Engineer: The target is an agglutinin domain-containing protein from Pyrus ussuriensis x Pyrus communis, possibly a single domain of it.

Target sequence: MATTLSSPFKWKSNNKRYLRLHGGEIRNQDGILEFTREDSSLIFTKEISQNYSECVNQIEWFHKHSEANCYLKVEQKEEGWLIVATAHTPNDDKDDENCTLFTPEKPDIVKPNTFRIRHAQNNLYLRPQKLEQYGLDAALCAVSSKPDDTGEVDVFTITGS

Starting minibinder: MPLLLQFFLYSPGEVDPADDAAYAAAFEEFLKKGGFPPKVVAILRREYREYRREYRRAVRARQ

Computed backbone of the complex, before any changes:
Amino acid sequence: MATTLSSPFKWKSNNKRYLRLHGGEIRNQDGILEFTREDSSLIFTKEISQNYSECVNQIEWFHKHSEANCYLKVEQKEEGWLIVATAHTPNDDKDDENCTLFTPEKPDIVKPNTFRIRHAQNNLYLRPQKLEQYGLDAALCAVSSKPDDTGEVDVFTITGS
Amino acid sequence: MPLLLQFFLYSPGEVDPADDAAYAAAFEEFLKKGGFPPKVVAILRREYREYRREYRRAVRARQ
């Protein structure tokens, strides 16, 4: 049995940039996300889902505010796995590349609103990454199999509005 | 504390974890909004107590 909680939030990188839909929110067919310096008030609504029978923290937790419920998924690119907001329905199949589940983990018990996040299918940690082919300094990508203990570029701050 | 991650993601956000009363109130609001079955609530309360113990230990260790 899954319990769903929905709340709006801001998603910030460790250098205090805000995640938003690239190029604005209207009819972005690519669903590409970027971290920018502009304070974004309420960009995302997350849905928290958990399978109580397995006690697994598998969370479907992104919702695009624009026109449709678009969940986040990965899309394979030459430079790795880009996170895109293009999935119209949730997909909880962890063996499927189109899985929309992401696994949070707590990097610091003293900072309860900070997280590292992995895509549940490939278990790669999310981080900002430069994508030169899109002209983006800080796209959201699933990149590393291990946490970045030194730079902590894969540590995000998630706060309510 | 696997179930308690839901509370952190529910995003009490701006509530200072050093303020025990405010943080406990945020946790109780989370439980109310979540509508969890009684046995899940019991697990969440146990995890919350364990977390608060570990939090206080970690804060002291960094002083």
């Amino acid at each position: 049995m899954a319990t769903t909680l929905s709340s709006p939030f801001k998603w910030k990188s460790n250098n205090k940039r805000y995640l938003r839909l690239h190029g604005g929110e209207i009819r972005n067919q690519d669903g590409i996300l970027e971290f920018t310096r502009e304070d974004s008030s309420l960009i995302f609504t997350k849905e928290i889902s958990q399978n109580y029978s397995e006690c697994v923290n598998q969370i479907e937790w992104f919702h695009k505010h624009s026109e449709a419920n678009c969940y986040l998924k990965v899309e394979q690119k030459e430079e790795g796995w880009l996170i895109v907001a293009t999935a119209h329905t949730p997909n909880d199949d962890k063996d499927d590349e189109n899985c929309t589940l992401f696994t949070p983990e707590k990097p610091d018990i003293v900072k309860p609103n900070t997280f590292r996040i992995r895509h549940a299918q490939n278990n790669l940690y999310l981080r900002p990454q430069k994508l030169e082919q899109y002209g983006l300094d800080a796209a959201l990508c699933a990149v590393s199999s291990k946490p970045d203990d030194t730079g902590e570029v894969d540590v995000f701050t998630i706060t309510g509005s | 504390m696997p179930l308690l991650l839901q509370f952190f993601l529910y995003s009490p956000g701006e509530v200072d974890p050093a303020d025990d009363a405010a943080y406990a109130a945020a946790f109780e609001e989370f439980l109310k909004k979540g509508g969890f079955p009684p046995k899940v609530v019991a697990i969440l309360r146990r995890e919350y107590r364990e977390y608060r113990r570990e939090y206080r230990r970690a804060v002291r260790a960094r002083q």

Analyst: All structures here are modelled, and every effect on binding is a prediction, not a measurement.

Engineer: Take F8Y in the binder's first helix, where Phe8 rests against the target's Lys106, Pro112 and Phe115. How does predicted binding shift, if at all?

Analyst: It shifts downward, so the starting design remains the current lead. Tyr8 keeps Lys106 and Phe115 but loses Pro112. Its hydroxyl may suit this largely nonpolar patch poorly.

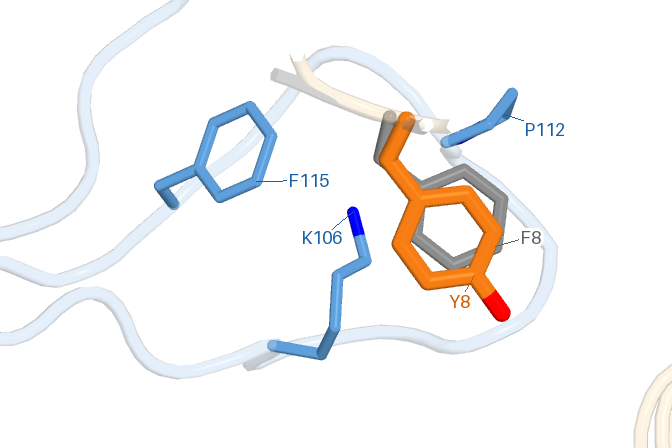
F8Y beside target Lys106, Pro112 and Phe115, with the old side chain gray, the new one orange and target residues blue. Each close-up shows one of several predicted models, with close polar atoms joined by dashes; the discussion ignores those that don't recur across predictions.

Engineer: Do K33E, Y55I and R62E together favour binding? In helix 2, Lys33 grazes target Leu5. In helix 3, Tyr55 and Arg62 touch target Val110, and Arg62 forms a salt bridge with target Asp108.

Analyst: They are predicted to disfavour it strongly. Ile55 touches target Ile109 and Val110, but neither glutamate holds a contact. Putting a negative charge near Asp108 is a plausible cause, though no replacement is isolated.

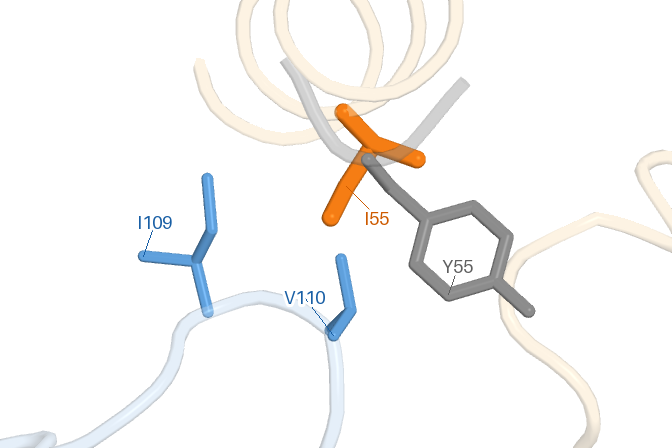
Y55I beside target Ile109 and Val110.

Engineer: True or false: A58G strengthens binding. Ala58, in helix 3, only brushes target Ile109 and Val110.

Analyst: False; predicted binding is essentially unchanged, and Ala58 stays. Glycine still skims Val110, so the methyl group probably contributes little.

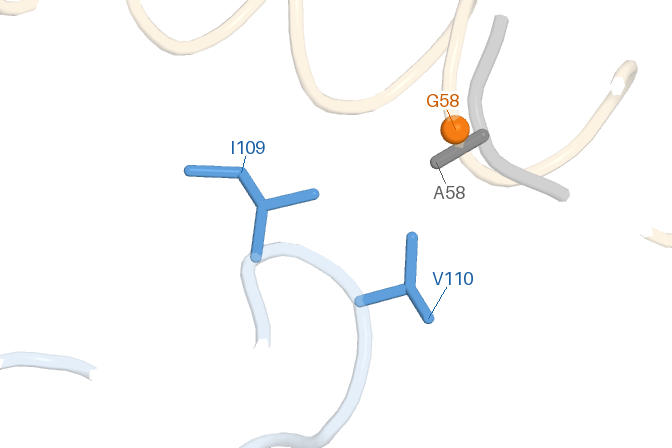
A58G beside target Ile109 and Val110.

Engineer: Consider E54D in helix 3, where Glu54 lies against target Ile109. Does it raise, lower or preserve binding?

Analyst: It preserves it in the model, and Glu54 stays. The shorter aspartate hardly reaches Ile109, but binder Ala58 now meets that residue, perhaps compensating.

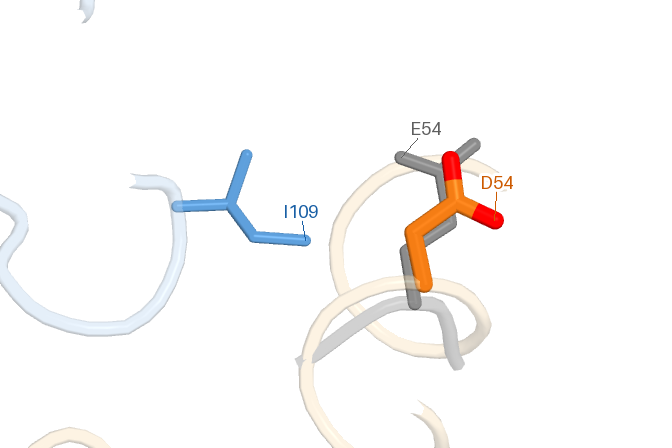
E54D beside target Ile109.

Engineer: Is P2L likely to gain or lose affinity? Pro2, in helix 1, makes a backbone hydrogen bond to target Asn57.

Analyst: Likely neither; predicted affinity holds, and Pro2 stays. Leu2 loses that bond and just grazes target Cys55, so the bond looks dispensable.

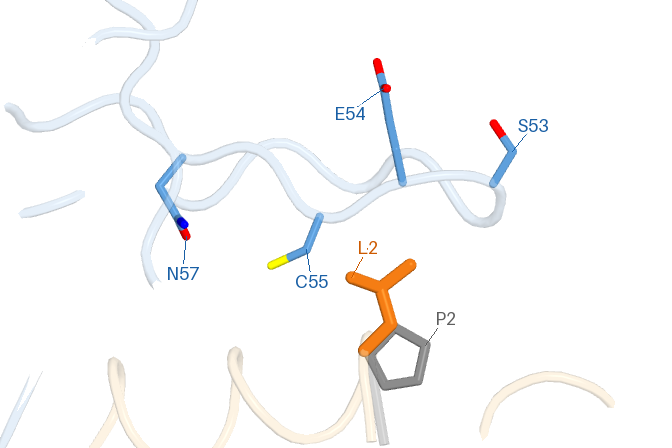
P2L beside target Ser53, Glu54, Cys55 and Asn57.

Engineer: Does L9I retain, exceed or fall short of the current lead's binding? In helix 1, Leu9 contacts target Lys46, Ile59, Pro104 and Phe115, with a backbone hydrogen bond to Lys46.

Analyst: It is predicted to retain it, and Leu9 stays. Ile9 loses the bond and trades Ile59 and Pro104 for target Trp61 and Ile158. This hydrophobic pocket seems to accept either shape.

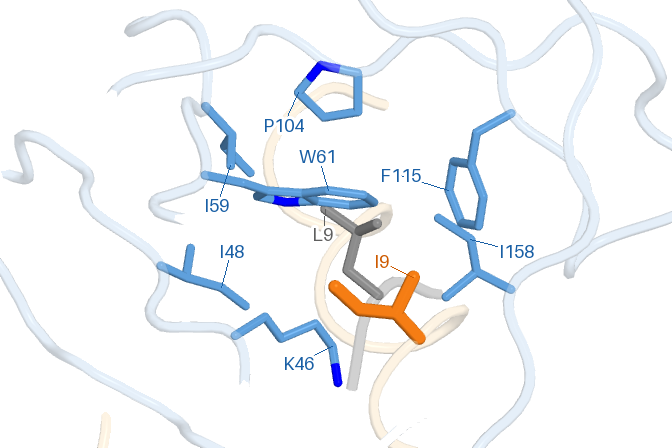
L9I among target Lys46, Ile48, Ile59, Trp61, Pro104, Phe115 and Ile158.

Engineer: How does binding shift with Y10F? Tyr10, in helix 1, lightly touches target Leu5, Ser7 and Lys46.

Analyst: It doesn't shift appreciably in the prediction, so Tyr10 stays. Phe10 settles against target Leu5, and the hydroxyl appears unnecessary.

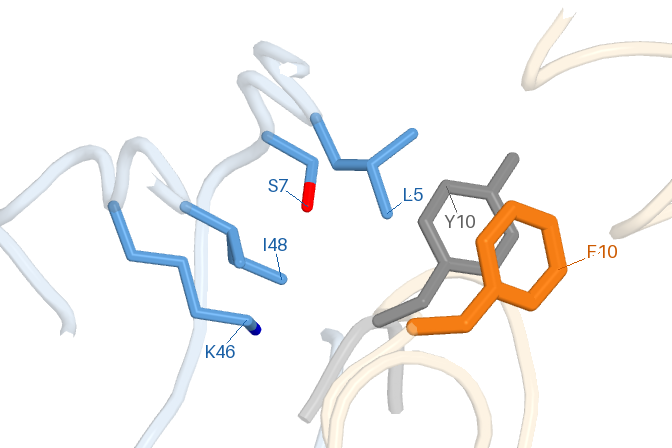
Y10F beside target Leu5, Ser7, Lys46 and Ile48.

Engineer: Does F8M favour or disfavour binding? It replaces the ring that meets target Lys106, Pro112 and Phe115.

Analyst: It favours predicted binding, and this mutant becomes the current lead. Met8 itself keeps only Phe115, but binder Leu5 gains target Glu105 and Phe115. A slimmer, flexible side chain may let the helix seat better.

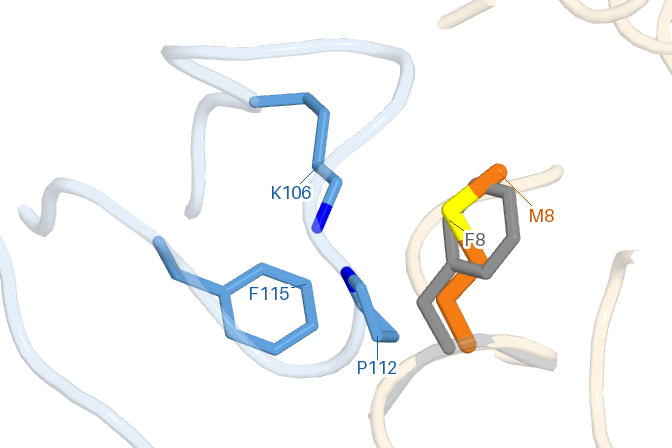
F8M beside target Lys106, Pro112 and Phe115.

Engineer: True or false: Y55E strengthens binding. Tyr55 leans on target Val110.

Analyst: False; modelled binding is about the same, and Tyr55 stays. Glu55 touches target Ile109 instead, suggesting that this position can do without a ring.

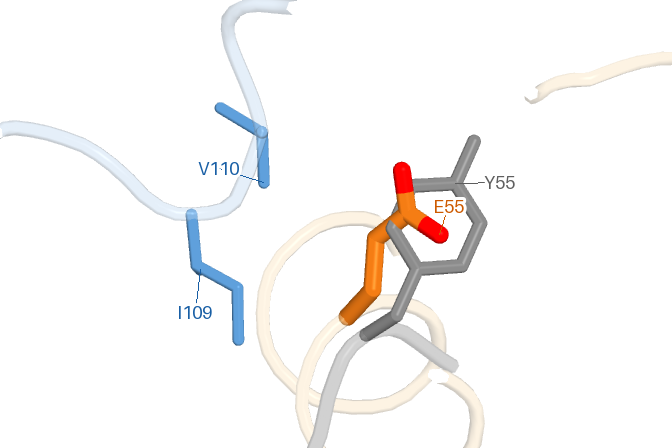
Y55E beside target Ile109 and Val110.

Engineer: Consider Y10R, P12N and R62D together. Tyr10 touches target Leu5, with a backbone hydrogen bond to target Ser7. Pro12, in the following loop, meets target Ile158 and Thr159, while Arg62 pairs with Asp108 and touches Val110. Is binding raised, lowered or preserved?

Analyst: Sharply lowered, by prediction, so none is kept. Asn12 hydrogen-bonds to the target backbone at Asn113 and Ile158, but Arg10 makes only glancing contacts and Asp62 nothing steady. Losing the salt bridge is again a suspect, without being isolated.

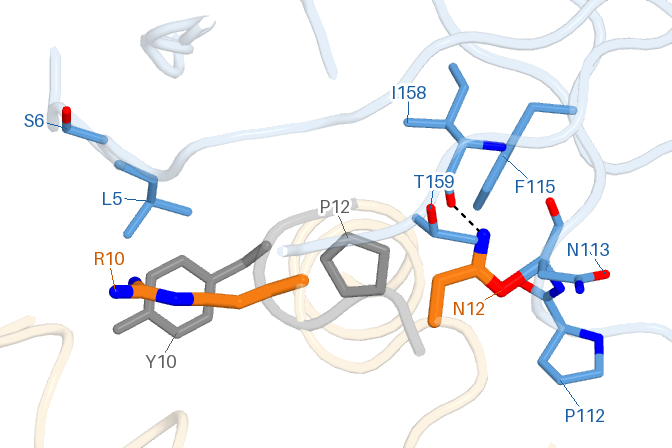
P12N and Y10R beside target Leu5, Ser6, Pro112, Asn113, Phe115, Ile158 and Thr159.

Engineer: Is the mutant with S11L, K39R and Y55W likely to gain or lose affinity? Loop residue Ser11 and helix 3's Lys39 have no steady target contact, and Tyr55 touches Val110.

Analyst: It is predicted to gain, and becomes the current lead. Leu11 forms a backbone-to-backbone hydrogen bond with target Gly160, and Arg39 brushes target Tyr52. Trp55 rests on Val110 and hydrogen-bonds to its backbone. The new bonds may help, but the credit belongs to the set.

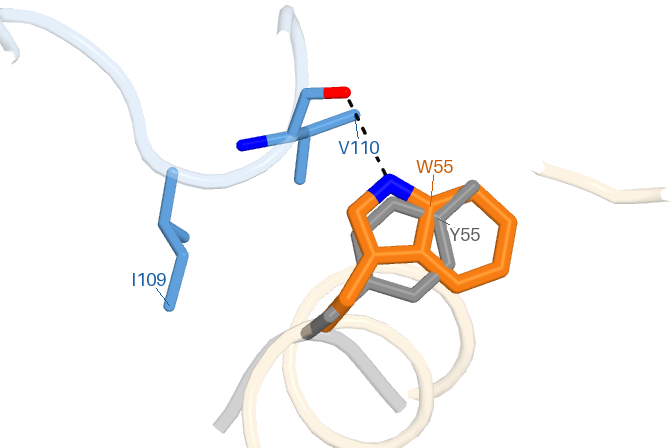
Y55W beside target Ile109 and Val110.

Engineer: Does Y23F retain, exceed or fall short of that binding? In the current lead, helix 2's Tyr23 has no stable contact with the target.

Analyst: It exceeds it in the model and becomes the current lead. Phe23 lies against target Pro112, as binder Met8 now does too. Removing the hydroxyl probably lets a nonpolar cluster close around that proline.

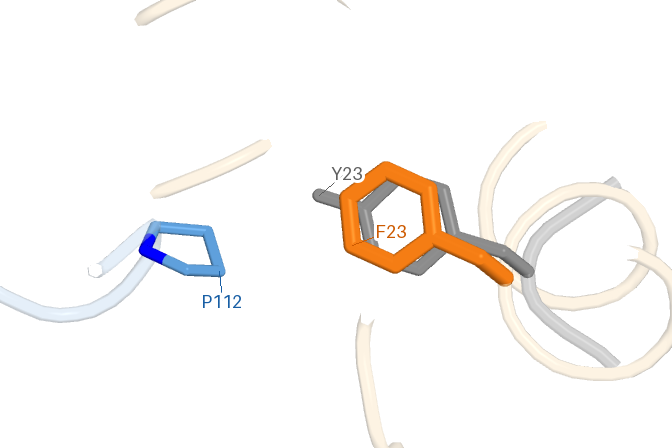
Y23F beside target Pro112.

Engineer: How does binding shift with I43W? Ile43, in helix 3, sits against target Tyr52.

Analyst: No real shift is predicted, and Ile43 stays. Trp43 finds no steady partner, and binder Arg39 also leaves Tyr52, so these contacts may matter little.

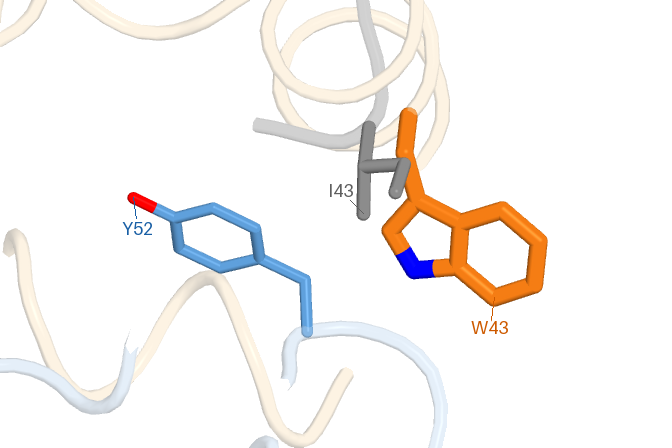
I43W beside target Tyr52.

Engineer: Does L11Y favour or disfavour binding? Leu11 now touches target Pro112, and its backbone hydrogen-bonds to target Asn113 and Gly160.

Analyst: It disfavours predicted binding, so Leu11 stays. Tyr11 touches Pro112 and Asn113 but loses both bonds. The bulky ring may push the loop out of position.

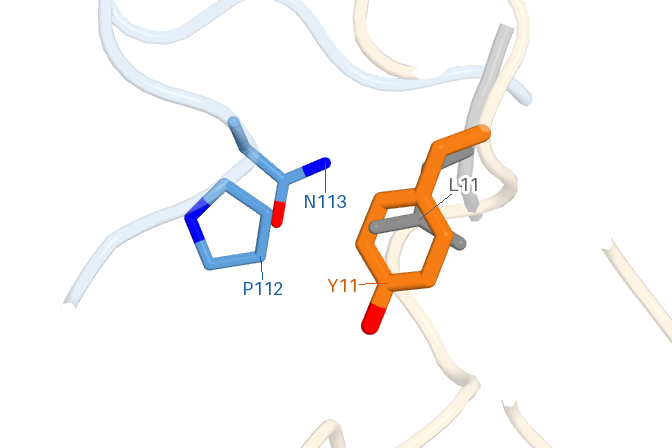
L11Y beside target Pro112 and Asn113.

Engineer: True or false: L11F, P37V and R39A together strengthen binding. Leu11 has the contacts just described, loop residue Pro37 has no steady ones, and Arg39 touches target Tyr52.

Analyst: False; predicted binding weakens, and the current lead stands. Phe11 and Ala39 hold no contacts, while Val37 grazes target Gln50. That fits a ring being awkward at position 11, though the other replacements could contribute.

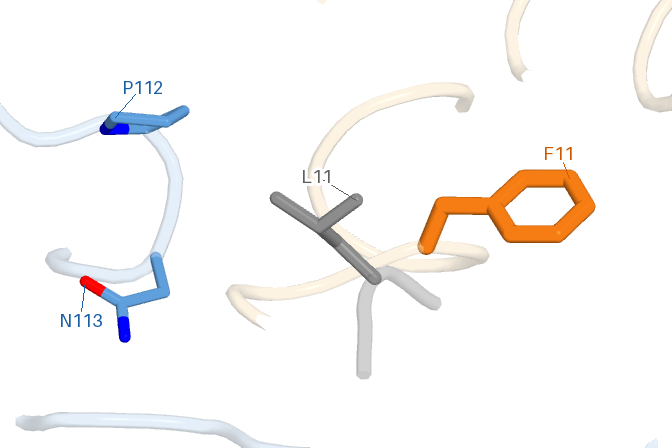
L11F beside target Pro112 and Asn113.

Engineer: Consider M8V, where Met8 contacts target Pro112 and Phe115. Does it raise, lower or preserve binding?

Analyst: It lowers it greatly in the model, so Met8 stays. Val8 keeps both partners, but binder Leu9 loses target Ile59 and its bond to Lys46. Valine branches close to the backbone, which may unsettle the helix.

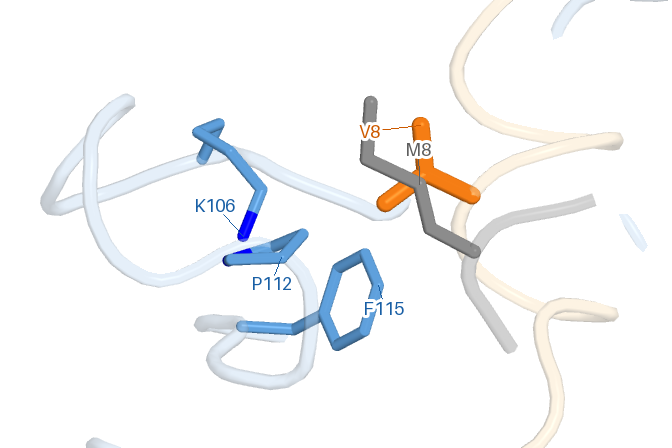
M8V beside target Lys106, Pro112 and Phe115.

Engineer: Is Q6F likely to gain or lose affinity? Gln6, in helix 1, touches target Ile48 and hydrogen-bonds to the backbone of target Gln58.

Analyst: A large loss is predicted, so Gln6 stays. Phe6 has no steady contact, and the binder shifts position, with its Leu5 leaving target Pro104 and Glu105 for Ile48. Glutamine's amide probably anchors the helix through a bond that phenylalanine's ring cannot make.

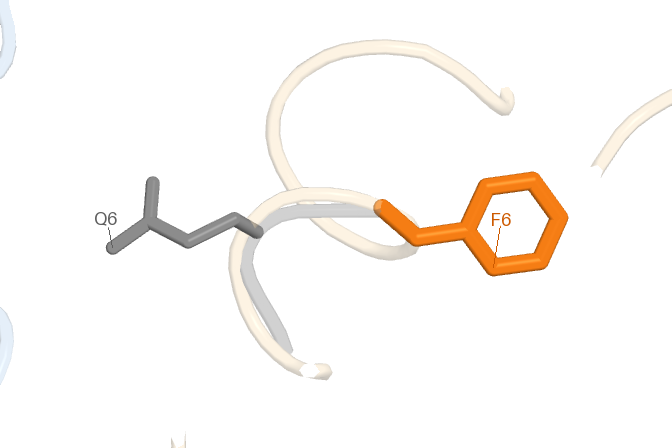
Q6F with the old binder laid onto the new pose, and no target residue close enough to draw.

Engineer: Does M8I retain, exceed or fall short of the current lead's binding? Again, Met8 meets target Pro112 and Phe115.

Analyst: It falls far short in the prediction, and Met8 stays. Ile8 keeps both contacts, but binder Leu5, Leu9 and Leu11 lose their links to target Glu105, Ile59 and Asn113, respectively. Isoleucine branches like valine, so shape seems to matter beyond hydrophobicity.

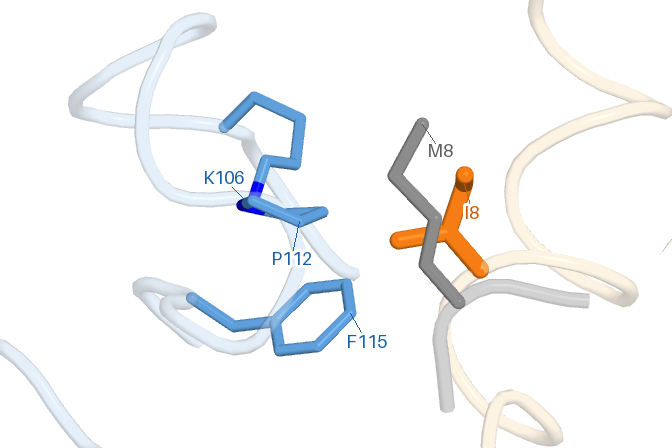
M8I beside target Lys106, Pro112 and Phe115.

Engineer: How does binding shift with P12K? Pro12 now rests against target Ser161.

Analyst: Predicted binding barely moves, and Pro12 stays. Lys12 hydrogen-bonds to target Ser7 and touches target Phe9, Thr159 and Gly160. Binder Leu9 and Leu11 lose their bonds to Lys46 and Asn113, which may cancel the gain.

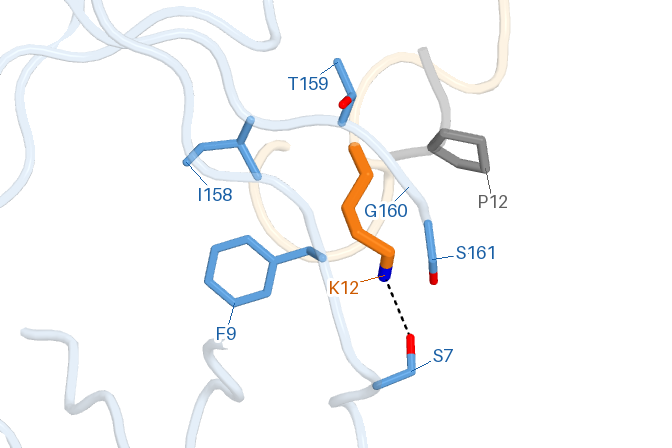
P12K beside target Ser7, Phe9, Ile158, Thr159, Gly160 and Ser161.

Engineer: Which design is best overall?

Analyst: The one carrying F8M, S11L, Y23F, K39R and Y55W. It is predicted to bind far better than the start, with a confidently modelled interface.

Final sequence: MPLLLQFMLYLPGEVDPADDAAFAAAFEEFLKKGGFPPRVVAILRREYREYRREWRRAVRARQ

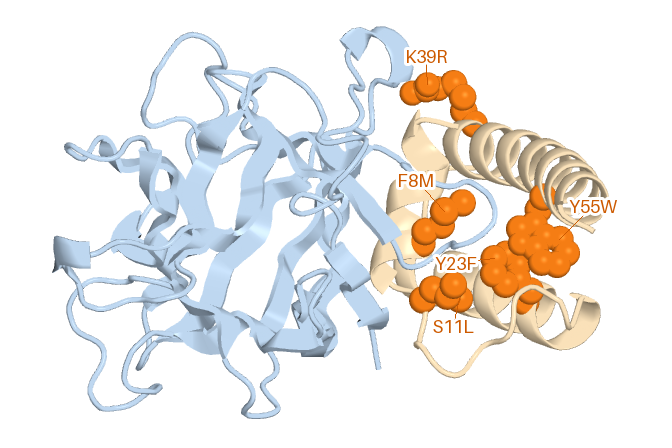
The final complex, with the target pale blue, the binder pale orange and side chains that differ from the start as orange spheres.

Engineer: What does this target want from a binder?

Analyst: The predictions favour nonpolar cover for the target's Pro112 and Phe115: flexible, unbranched methionine at binder position 8, phenylalanine at 23, and leucine or isoleucine in the neighbouring pocket at 9. They also favour glutamine at 6, bonded to the target's Gln58 backbone, and leucine at 11, with the loop bonded to target Asn113 and Gly160.

Along the target's Asp108 to Val110, the best design places tryptophan at 55 and arginine at 62, though the evidence for both comes from combined replacements. Binder positions 2, 10, 12, 43, 54 and 58 each tolerate the single replacement tried, with no predicted gain.

The predictions argue against valine, isoleucine or tyrosine at 8, phenylalanine at 6, aromatic rings at 11 and, less certainly, a negative charge at 62.